# Side-chain swaps on a minibinder for a GyrI-like domain

A tryptophan projects from one of the target's helices, offering a broad ring to pack against and an NH that can donate a hydrogen bond. The target is a GyrI-like small molecule binding domain-containing protein from Paenibacillaceae, and its partner here is a 76-residue minibinder. Nothing is measured: every structure and every effect on binding comes from computation.

Target sequence: MQKSIAVELVEVAPFKALAVRTGMTPDKSGTRVAWSTLTAQVPLKDARLTDGPSAYVFIPQEQWSKQVDTLWVGLAVHEFGDVPDGIETLEVCGGLCASARVYGNEVHMWRVYDAMFAWLEQSPDYELDRREGVFGMETFPLEPLNALTIPYTEIETFDFTMLYPVRKKSGF

Starting binder: MRVSREVLRELLRRMPNESGEARRAIEEILNGREPRDPGQREKLREVIEEMREREGWSSMLSEAYDTLLSMLEEED

Predicted starting complex, target first:
């Protein structure tokens, strides 16, 4: 059954994150290694974590329309505290984001991305915020199953949310 | 081939029209046949790599294309 796909505008409050930087390679995903590295140093019981934490993948939006070569995998925190070696701090501005939830099989996931791309291309009022330091986000629930802990080919149901900061188009 | 038929059909929907040899390779696989031209499989790989460069701006899309490329190599 074909699921309805909706792109929505949502406001994301600014927040802090502890994160591991990684690259993407053609032969494997760096996000799973980055997640393992992060949680080895910032356990999921860490008191700094926000309530009901999600895994984040942060992607610089200045890279839009080309292959991602660098990204961060992180956890939202109330305060940075003592930052372990190999862990970076991010201050995520948030703001108005184009949002779409992926909940379905792999083909559904591709179609949600298509809907997001089309919405951004066709929007009369909004465009991606491509300023330096602006991150697009993919958020993954930690329960019942965190996709970042299993091989990609074992994911039967993709469950994550895209959040891409946007701004009003000027002069049109 | 380990790539599911649903994914192969989606690739056909996503591919550029000018990618005729790659499209034919997918169509032969969907019909239960190996591509006839030794170069068709290589052309398919090249087109998927190009799609990855254009659409691989997210971690999950990049993994999808990387996984697809890996599965195509395993058939050799």
């Amino acid at each position: 059954m074909q699921k309805s796909i909706a792109v929505e505008l949502v406001e994301v409050a600014p927040f802090k994150a502890l994160a591991v930087r990684t690259g993407m390679t053609p032969d494997k995903s760096g996000t799973r290694v980055a997640w393992s590295t992060l949680t080895a140093q910032v356990p999921l019981k860490d008191a700094r974590l926000t309530d009901g934490p999600s895994a984040y993948v942060f992607i610089p939006q200045e890279q839009w329309s080309k292959q991602v070569d660098t990204l961060w995998v992180g956890l939202a925190v109330h305060e940075f505290g003592d930052v372990p070696d190999g862990i970076e701090t991010l201050e995520v501005c948030g703001g108005l984001c184009a949002s779409a939830r992926v909940y379905g099989n792999e083909v559904h996931m591709w179609r949600v991305y298509d809907a997001m791309f089309a919405w951004l291309e066709q929007s009369p009022d909004y465009e991606l915020d491509r300023r330096e330091g602006v991150f697009g986000m993919e958020t993954f629930p930690l329960e019942p199953l965190n996709a970042l802990t299993i091989p990609y080919t074992e994911i039967e149901t993709f469950d994550f949310t895209m959040l891409y900061p946007v701004r009003k188009k000027s002069g049109f | 081939m380990r790539v599911s038929r649903e994914v192969l059909r989606e690739l056909l929907r996503r591919m550029p029209n000018e990618s005729g040899e790659a499209r034919r390779a997918i169509e032969e696989i969907l019909n239960g046949r190996e591509p006839r031209d030794p170069g068709q499989r290589e052309k398919l790989r090249e087109v998927i790599e190009e799609m990855r460069e254009r659409e691989g701006w997210s971690s999950m899309l990049s993994e999808a294309y990387d996984t697809l490329l890996s599965m195509l190599e395993e058939e050799d």

That tryptophan is the target's W110. The binder meets the site mainly through helix 1, helix 4 and the loop leading into helix 4. Each mutant is built on the current lead, initially the starting design, and compared with it.

## W57K

The binder's loop residue W57 packs against the target's W64, Y113, F117 and Y164. Against the target, W57K makes for a far worse predicted binder. No reliable pose emerges, perhaps because lysine alone cannot replace the large ring in this setting.

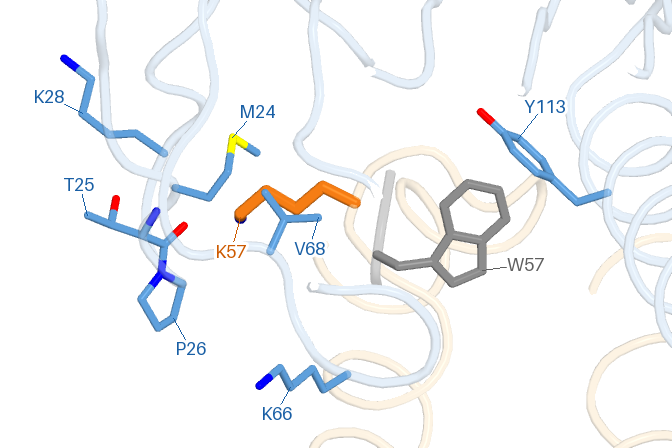
W57K overlaid on the earlier pose, with the old side chain gray, the new one orange and target residues, including V68 and Y113, blue. These views use one predicted model apiece and draw its polar contacts as dashes; a bond that most other predictions lack is treated as absent in the text.

## W57L and S58F

This mutant changes W57 along with its loop neighbor S58, which hydrogen-bonds to the target's Y113 and E138. The predicted effect on binding is strongly unfavorable, and the complex cannot be modelled with confidence. Lost ring packing, a lost hydroxyl or crowding by phenylalanine could each contribute.

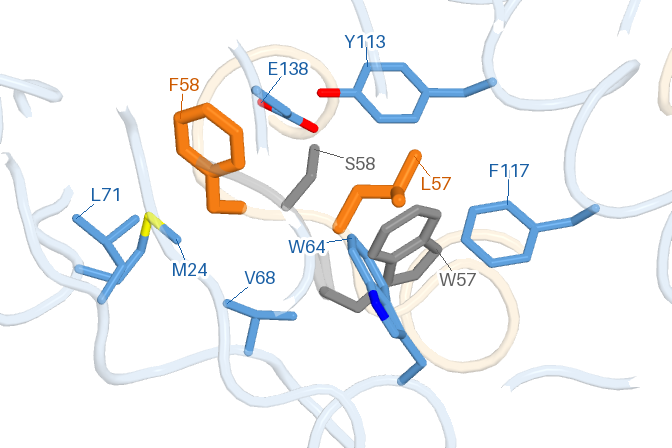
W57L and S58F near the target's W64, Y113, F117 and E138.

## E53K and R54Y

On binder helix 3, E53 grazes the target's S65, K66 and Q67, and R54 grazes S65. Together, E53K and R54Y weaken predicted affinity. The lysine finds no lasting contact and the tyrosine only brushes the target's F117. Hydrogen bonds to the target's N105, Q67 and V68 disappear, suggesting that peripheral swaps can disturb how the binder sits.

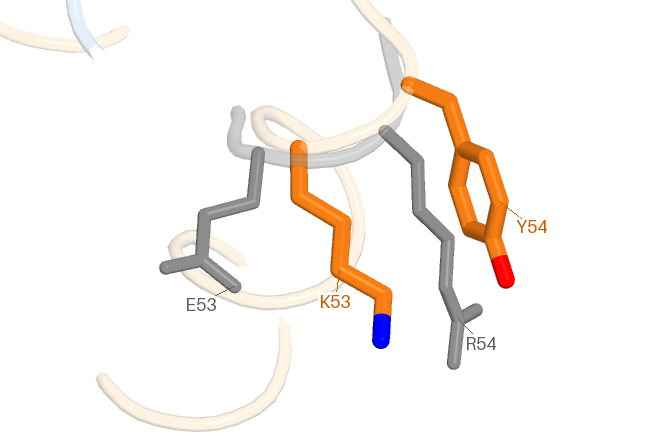
E53K and R54Y, with the old binder overlaid on the new pose and no target residue near enough to draw.

## S59N and E63L

On binder helix 4, S59 hydrogen-bonds to the target's E138, while E63 forms a salt bridge with R32 and packs on S29 and Y152. With S59N and E63L, binding would probably be about the same. Asparagine keeps the E138 bond and reaches the target's V57 and L71, and leucine retains Y152. The added packing may offset the missing salt bridge.

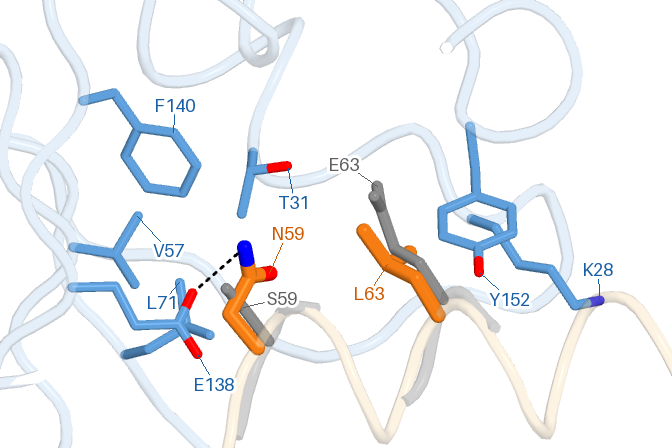
S59N and E63L among the target's V57, L71, E138 and Y152.

## R13Y and E63N

R13, on binder helix 1, sits near a like charge, the target's R111. Its swap comes with another replacement of E63, the partner of the target's R32. The takeaway is that predicted binding deteriorates sharply. Without a trustworthy pose, neither swap can be singled out, and any relief of repulsion appears insufficient.

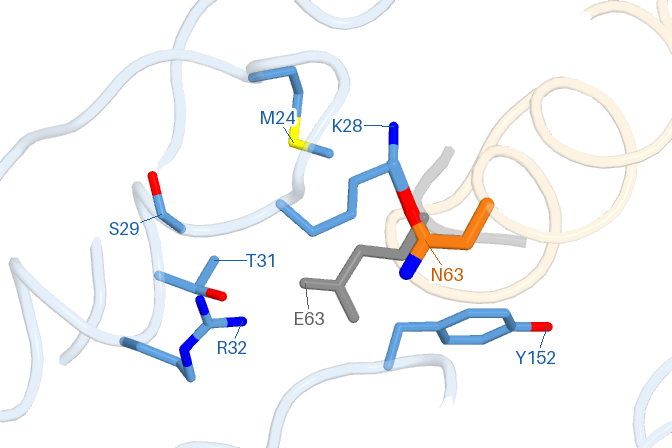
E63N near the target's S29, R32 and Y152.

## R14M and S59V

The binder's R14, on helix 1, packs on the target's W110 and pairs with D114, while S59 bonds to E138. This pair of swaps makes for an essentially unchanged binder in the prediction. Methionine lies against the target's W110, D114 and F117, and valine against M24 and T31. Nonpolar contact plausibly compensates for the lost polar links.

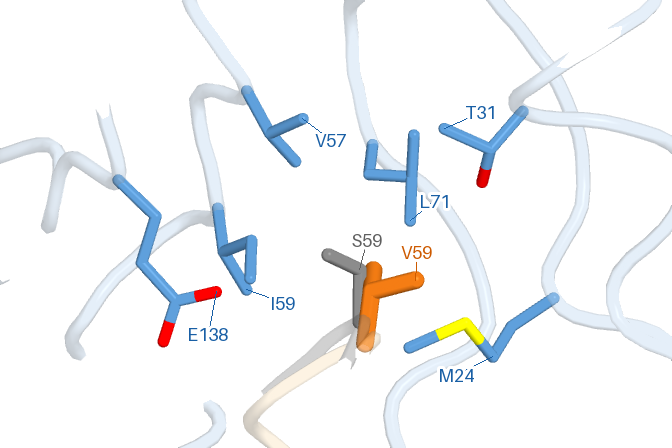
S59V among the target's M24, T31 and E138.

## L11S and E63I

L11, on binder helix 1, rests on the target's W110, and E63 pairs with R32. The computed verdict on L11S with E63I is strongly unfavorable, with no dependable pose. Serine may leave W110 poorly covered, and β-branched isoleucine suits a helix less well than leucine, but the effects cannot be separated.

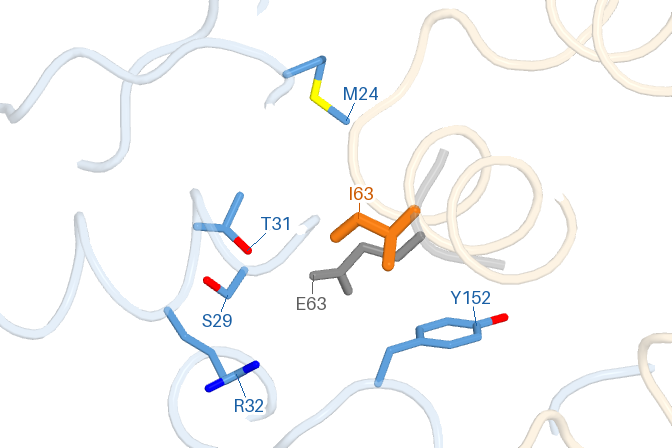
E63I near the target's S29, R32 and Y152.

## L11F and A64T

Like L11, the binder's A64 on helix 4 touches the target's W110, and it also meets Y152. L11F with A64T lowers predicted affinity. Both new residues still pack on W110, and threonine hydrogen-bonds to the target's E106 and Y152, but the binder's T67 loses Y152. Extra hydrogen bonds may not repay a poorer fit from either swap.

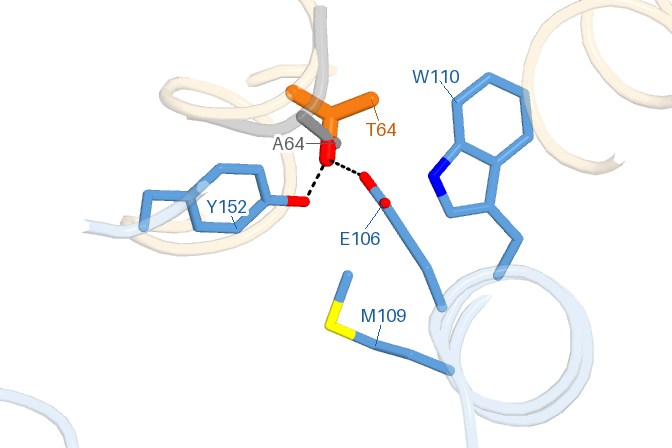
A64T among the target's E106, M109, W110 and Y152.

## A64D

Here the binder's A64, between the target's W110 and Y152, changes alone. With A64D, binding would probably be severely compromised. No credible pose is found. A likely reason is that the carboxylate must shed water among nonpolar groups while approaching the target's negative E106.

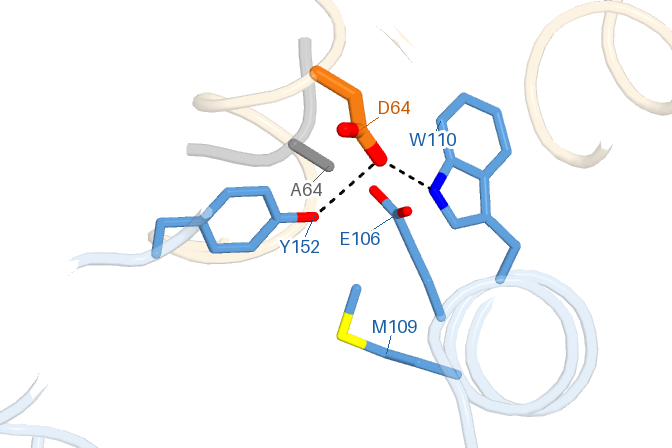
A64D beside the target's E106, M109, W110 and Y152.

## L61P

L61, early in binder helix 4, packs on the target's Y113 and F117. For L61P, predicted binding falls steeply, and the pose becomes uncertain. Proline lacks a backbone NH and restricts the chain, so it may distort this end of the helix.

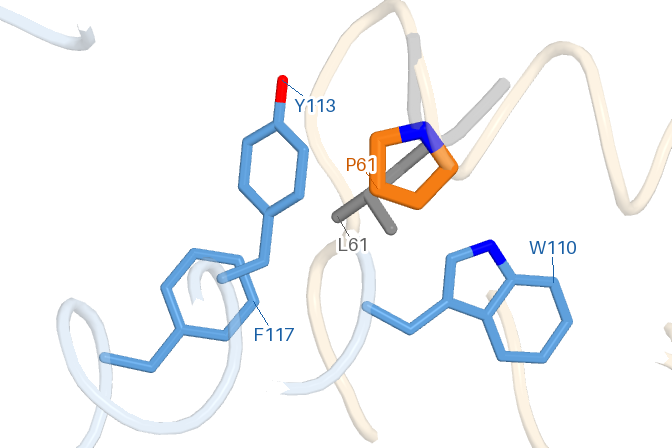
L61P near the target's W110, Y113 and F117.

## W57A

This swap trims the binder's W57, which lies among the target's W64, Y113, F117 and Y164, to a methyl group. W57A makes for a much poorer predicted binder, without a convincing pose. With its neighbors unchanged, alanine probably leaves too much of that aromatic patch uncovered.

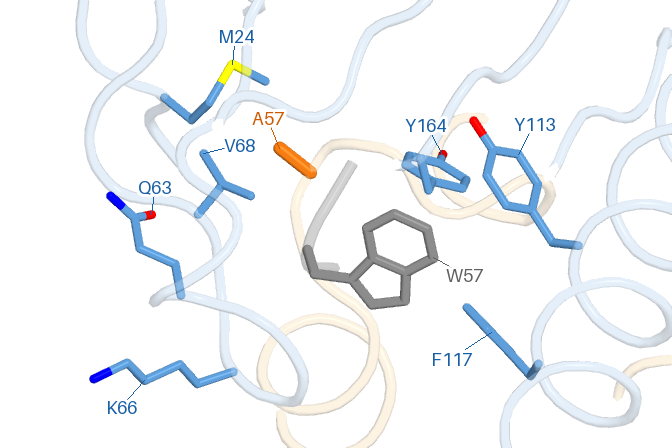
W57A overlaid on the earlier pose, near the target's Y113, F117 and Y164.

## R52W

R52, on binder helix 3, hydrogen-bonds to and packs on the target's Q67. The computed call on R52W is roughly neutral. Tryptophan keeps the packing without the bond, suggesting that this bond contributes little.

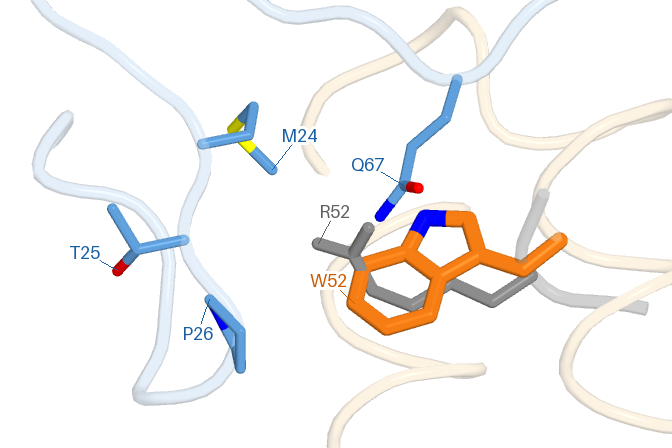
R52W near the target's M24, P26 and Q67.

## S62A

S62, on binder helix 4, makes only glancing contact with the target's M24. S62A leaves predicted affinity about as it is. Alanine skims M24 in the same way, so the hydroxyl seems dispensable.

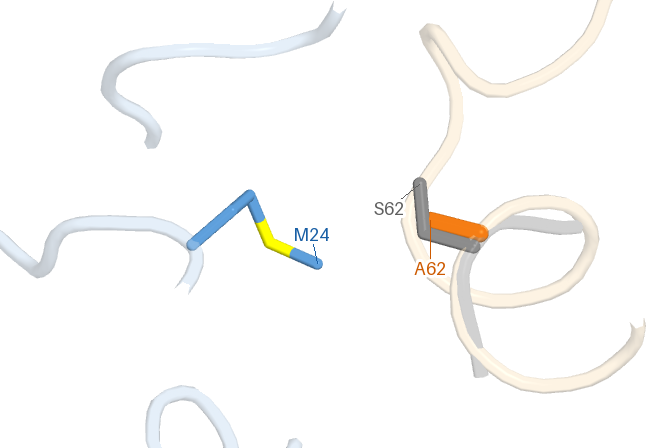
S62A beside the target's M24.

## A64M

The binder's A64 offers just a methyl group to the target's W110 and Y152. With A64M, binding would probably be improved. Methionine packs on the target's E106, M109 and W110, and the binder's M51 and Y65 now reach W110 too, although helix 1 gives up some contacts. A flexible, uncharged chain seems to fill space here without the cost of burying a charge like aspartate's. This mutant becomes the current lead.

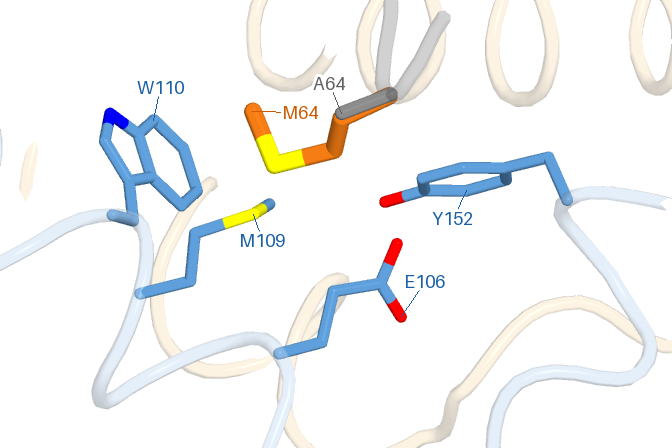
A64M among the target's E106, M109, W110 and Y152.

## W57K and L61N

In the current lead, the binder's W57 packs on the target's W64, F117 and Y164, and L61 on W110, Y113 and F117. The takeaway for W57K with L61N is that predicted binding improves greatly.

Lysine packs on the target's W64 and F117 and hydrogen-bonds to the W64 backbone. Asparagine packs on the target's Y113, with a backbone hydrogen bond between them. The binder's S58 and Y65 also gain bonds to the target's E138 and W110, respectively.

W57K alone was strongly disfavored in the starting design, so its effect seems to depend on N61, M64 or both. Neither new swap is isolated on this background, and both join A64M in the current lead.

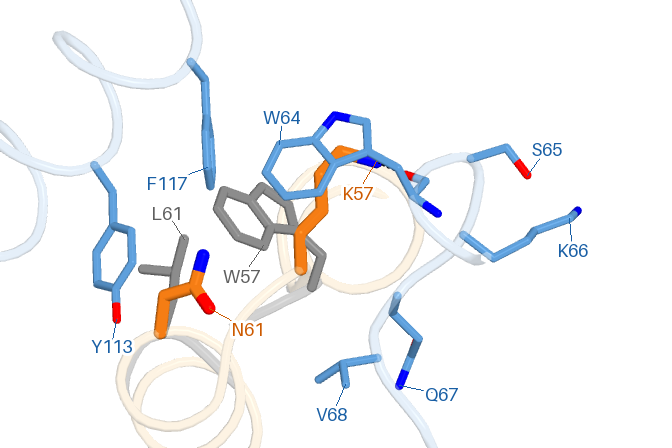
W57K and L61N near the target's W64, Y113 and F117.

## S59Y and T67S

On binder helix 4, S59 bonds to the target's E138 and T67 packs on Y152. This mutant makes for a binder of about equal predicted strength. Tyrosine hydrogen-bonds to the target's T31, packs on V57, L71, F140 and L148, and holds E138 through a backbone bond, while serine keeps Y152. The gains may be cancelled elsewhere, as the binder's K57 loses its W64 bond and F117 packing, and E63 its salt bridge.

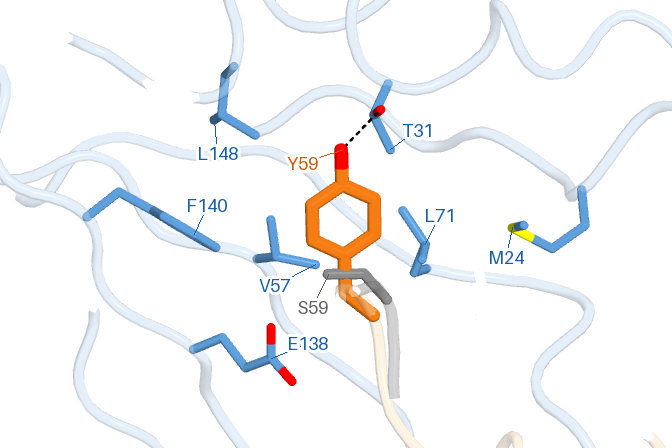
S59Y among the target's T31, V57, L71, E138, F140 and L148.

## E63Q and M71A

The binder's E63 pairs with the target's R32 and packs on Y152, whereas M71, further along helix 4, has no stable target contact. The predicted effect of E63Q with M71A is strongly unfavorable. Glutamine merely brushes the target's M24 and K28, and alanine makes no lasting contact. Other mutants tolerate losing the salt bridge, so the lost Y152 packing, or a role for M71 in the binder's own fold, may also matter.

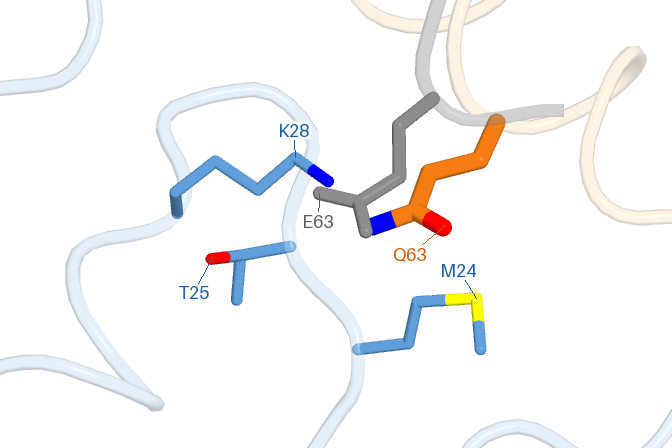
E63Q, with the old binder overlaid on the new pose, near the target's M24, T25 and K28.

## The resulting design

The best design carries W57K, L61N and A64M. It is predicted to bind far better than the start, with a confidently modelled interface.

Final binder: MRVSREVLRELLRRMPNESGEARRAIEEILNGREPRDPGQREKLREVIEEMREREGKSSMNSEMYDTLLSMLEEED

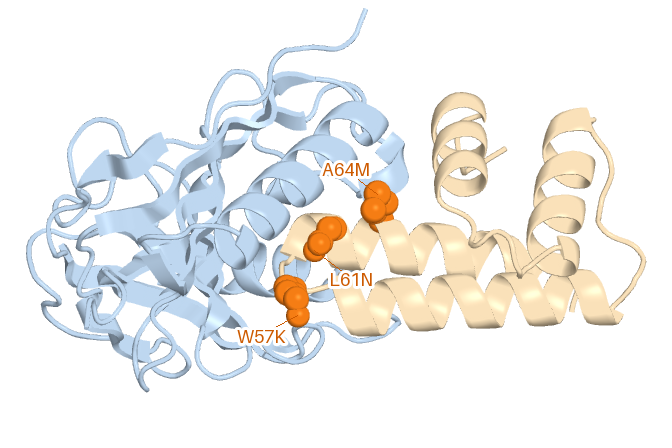
The whole final complex, with the target pale blue, the binder pale orange and the changed side chains as orange spheres.

## What this target wants

The predictions favor close packing around the target's W110, supplied by binder positions 10, 11, 14, 64 and 65. The clearest single gain is a flexible, nonpolar methionine at binder position 64. The binder's M60, never varied, sits among the target's M109, Y113, F140, Y152, F158 and F160.

At binder positions 57 and 61, lysine and asparagine are favored together, alongside M64, combining packing with hydrogen bonds at the target's W64 and Y113. The best design also keeps serines 58 and 59 against the target's E138, and E63 against R32 and Y152. Binder positions 52, 59 and 62 appear tolerant, though none of their swaps brings a predicted gain.

The predictions argue against aspartate at binder position 64, proline at 61, and replacing W57 with lysine or alanine without other changes. They also counsel caution at 11, 58 and 63, where the unfavorable evidence comes only from paired swaps.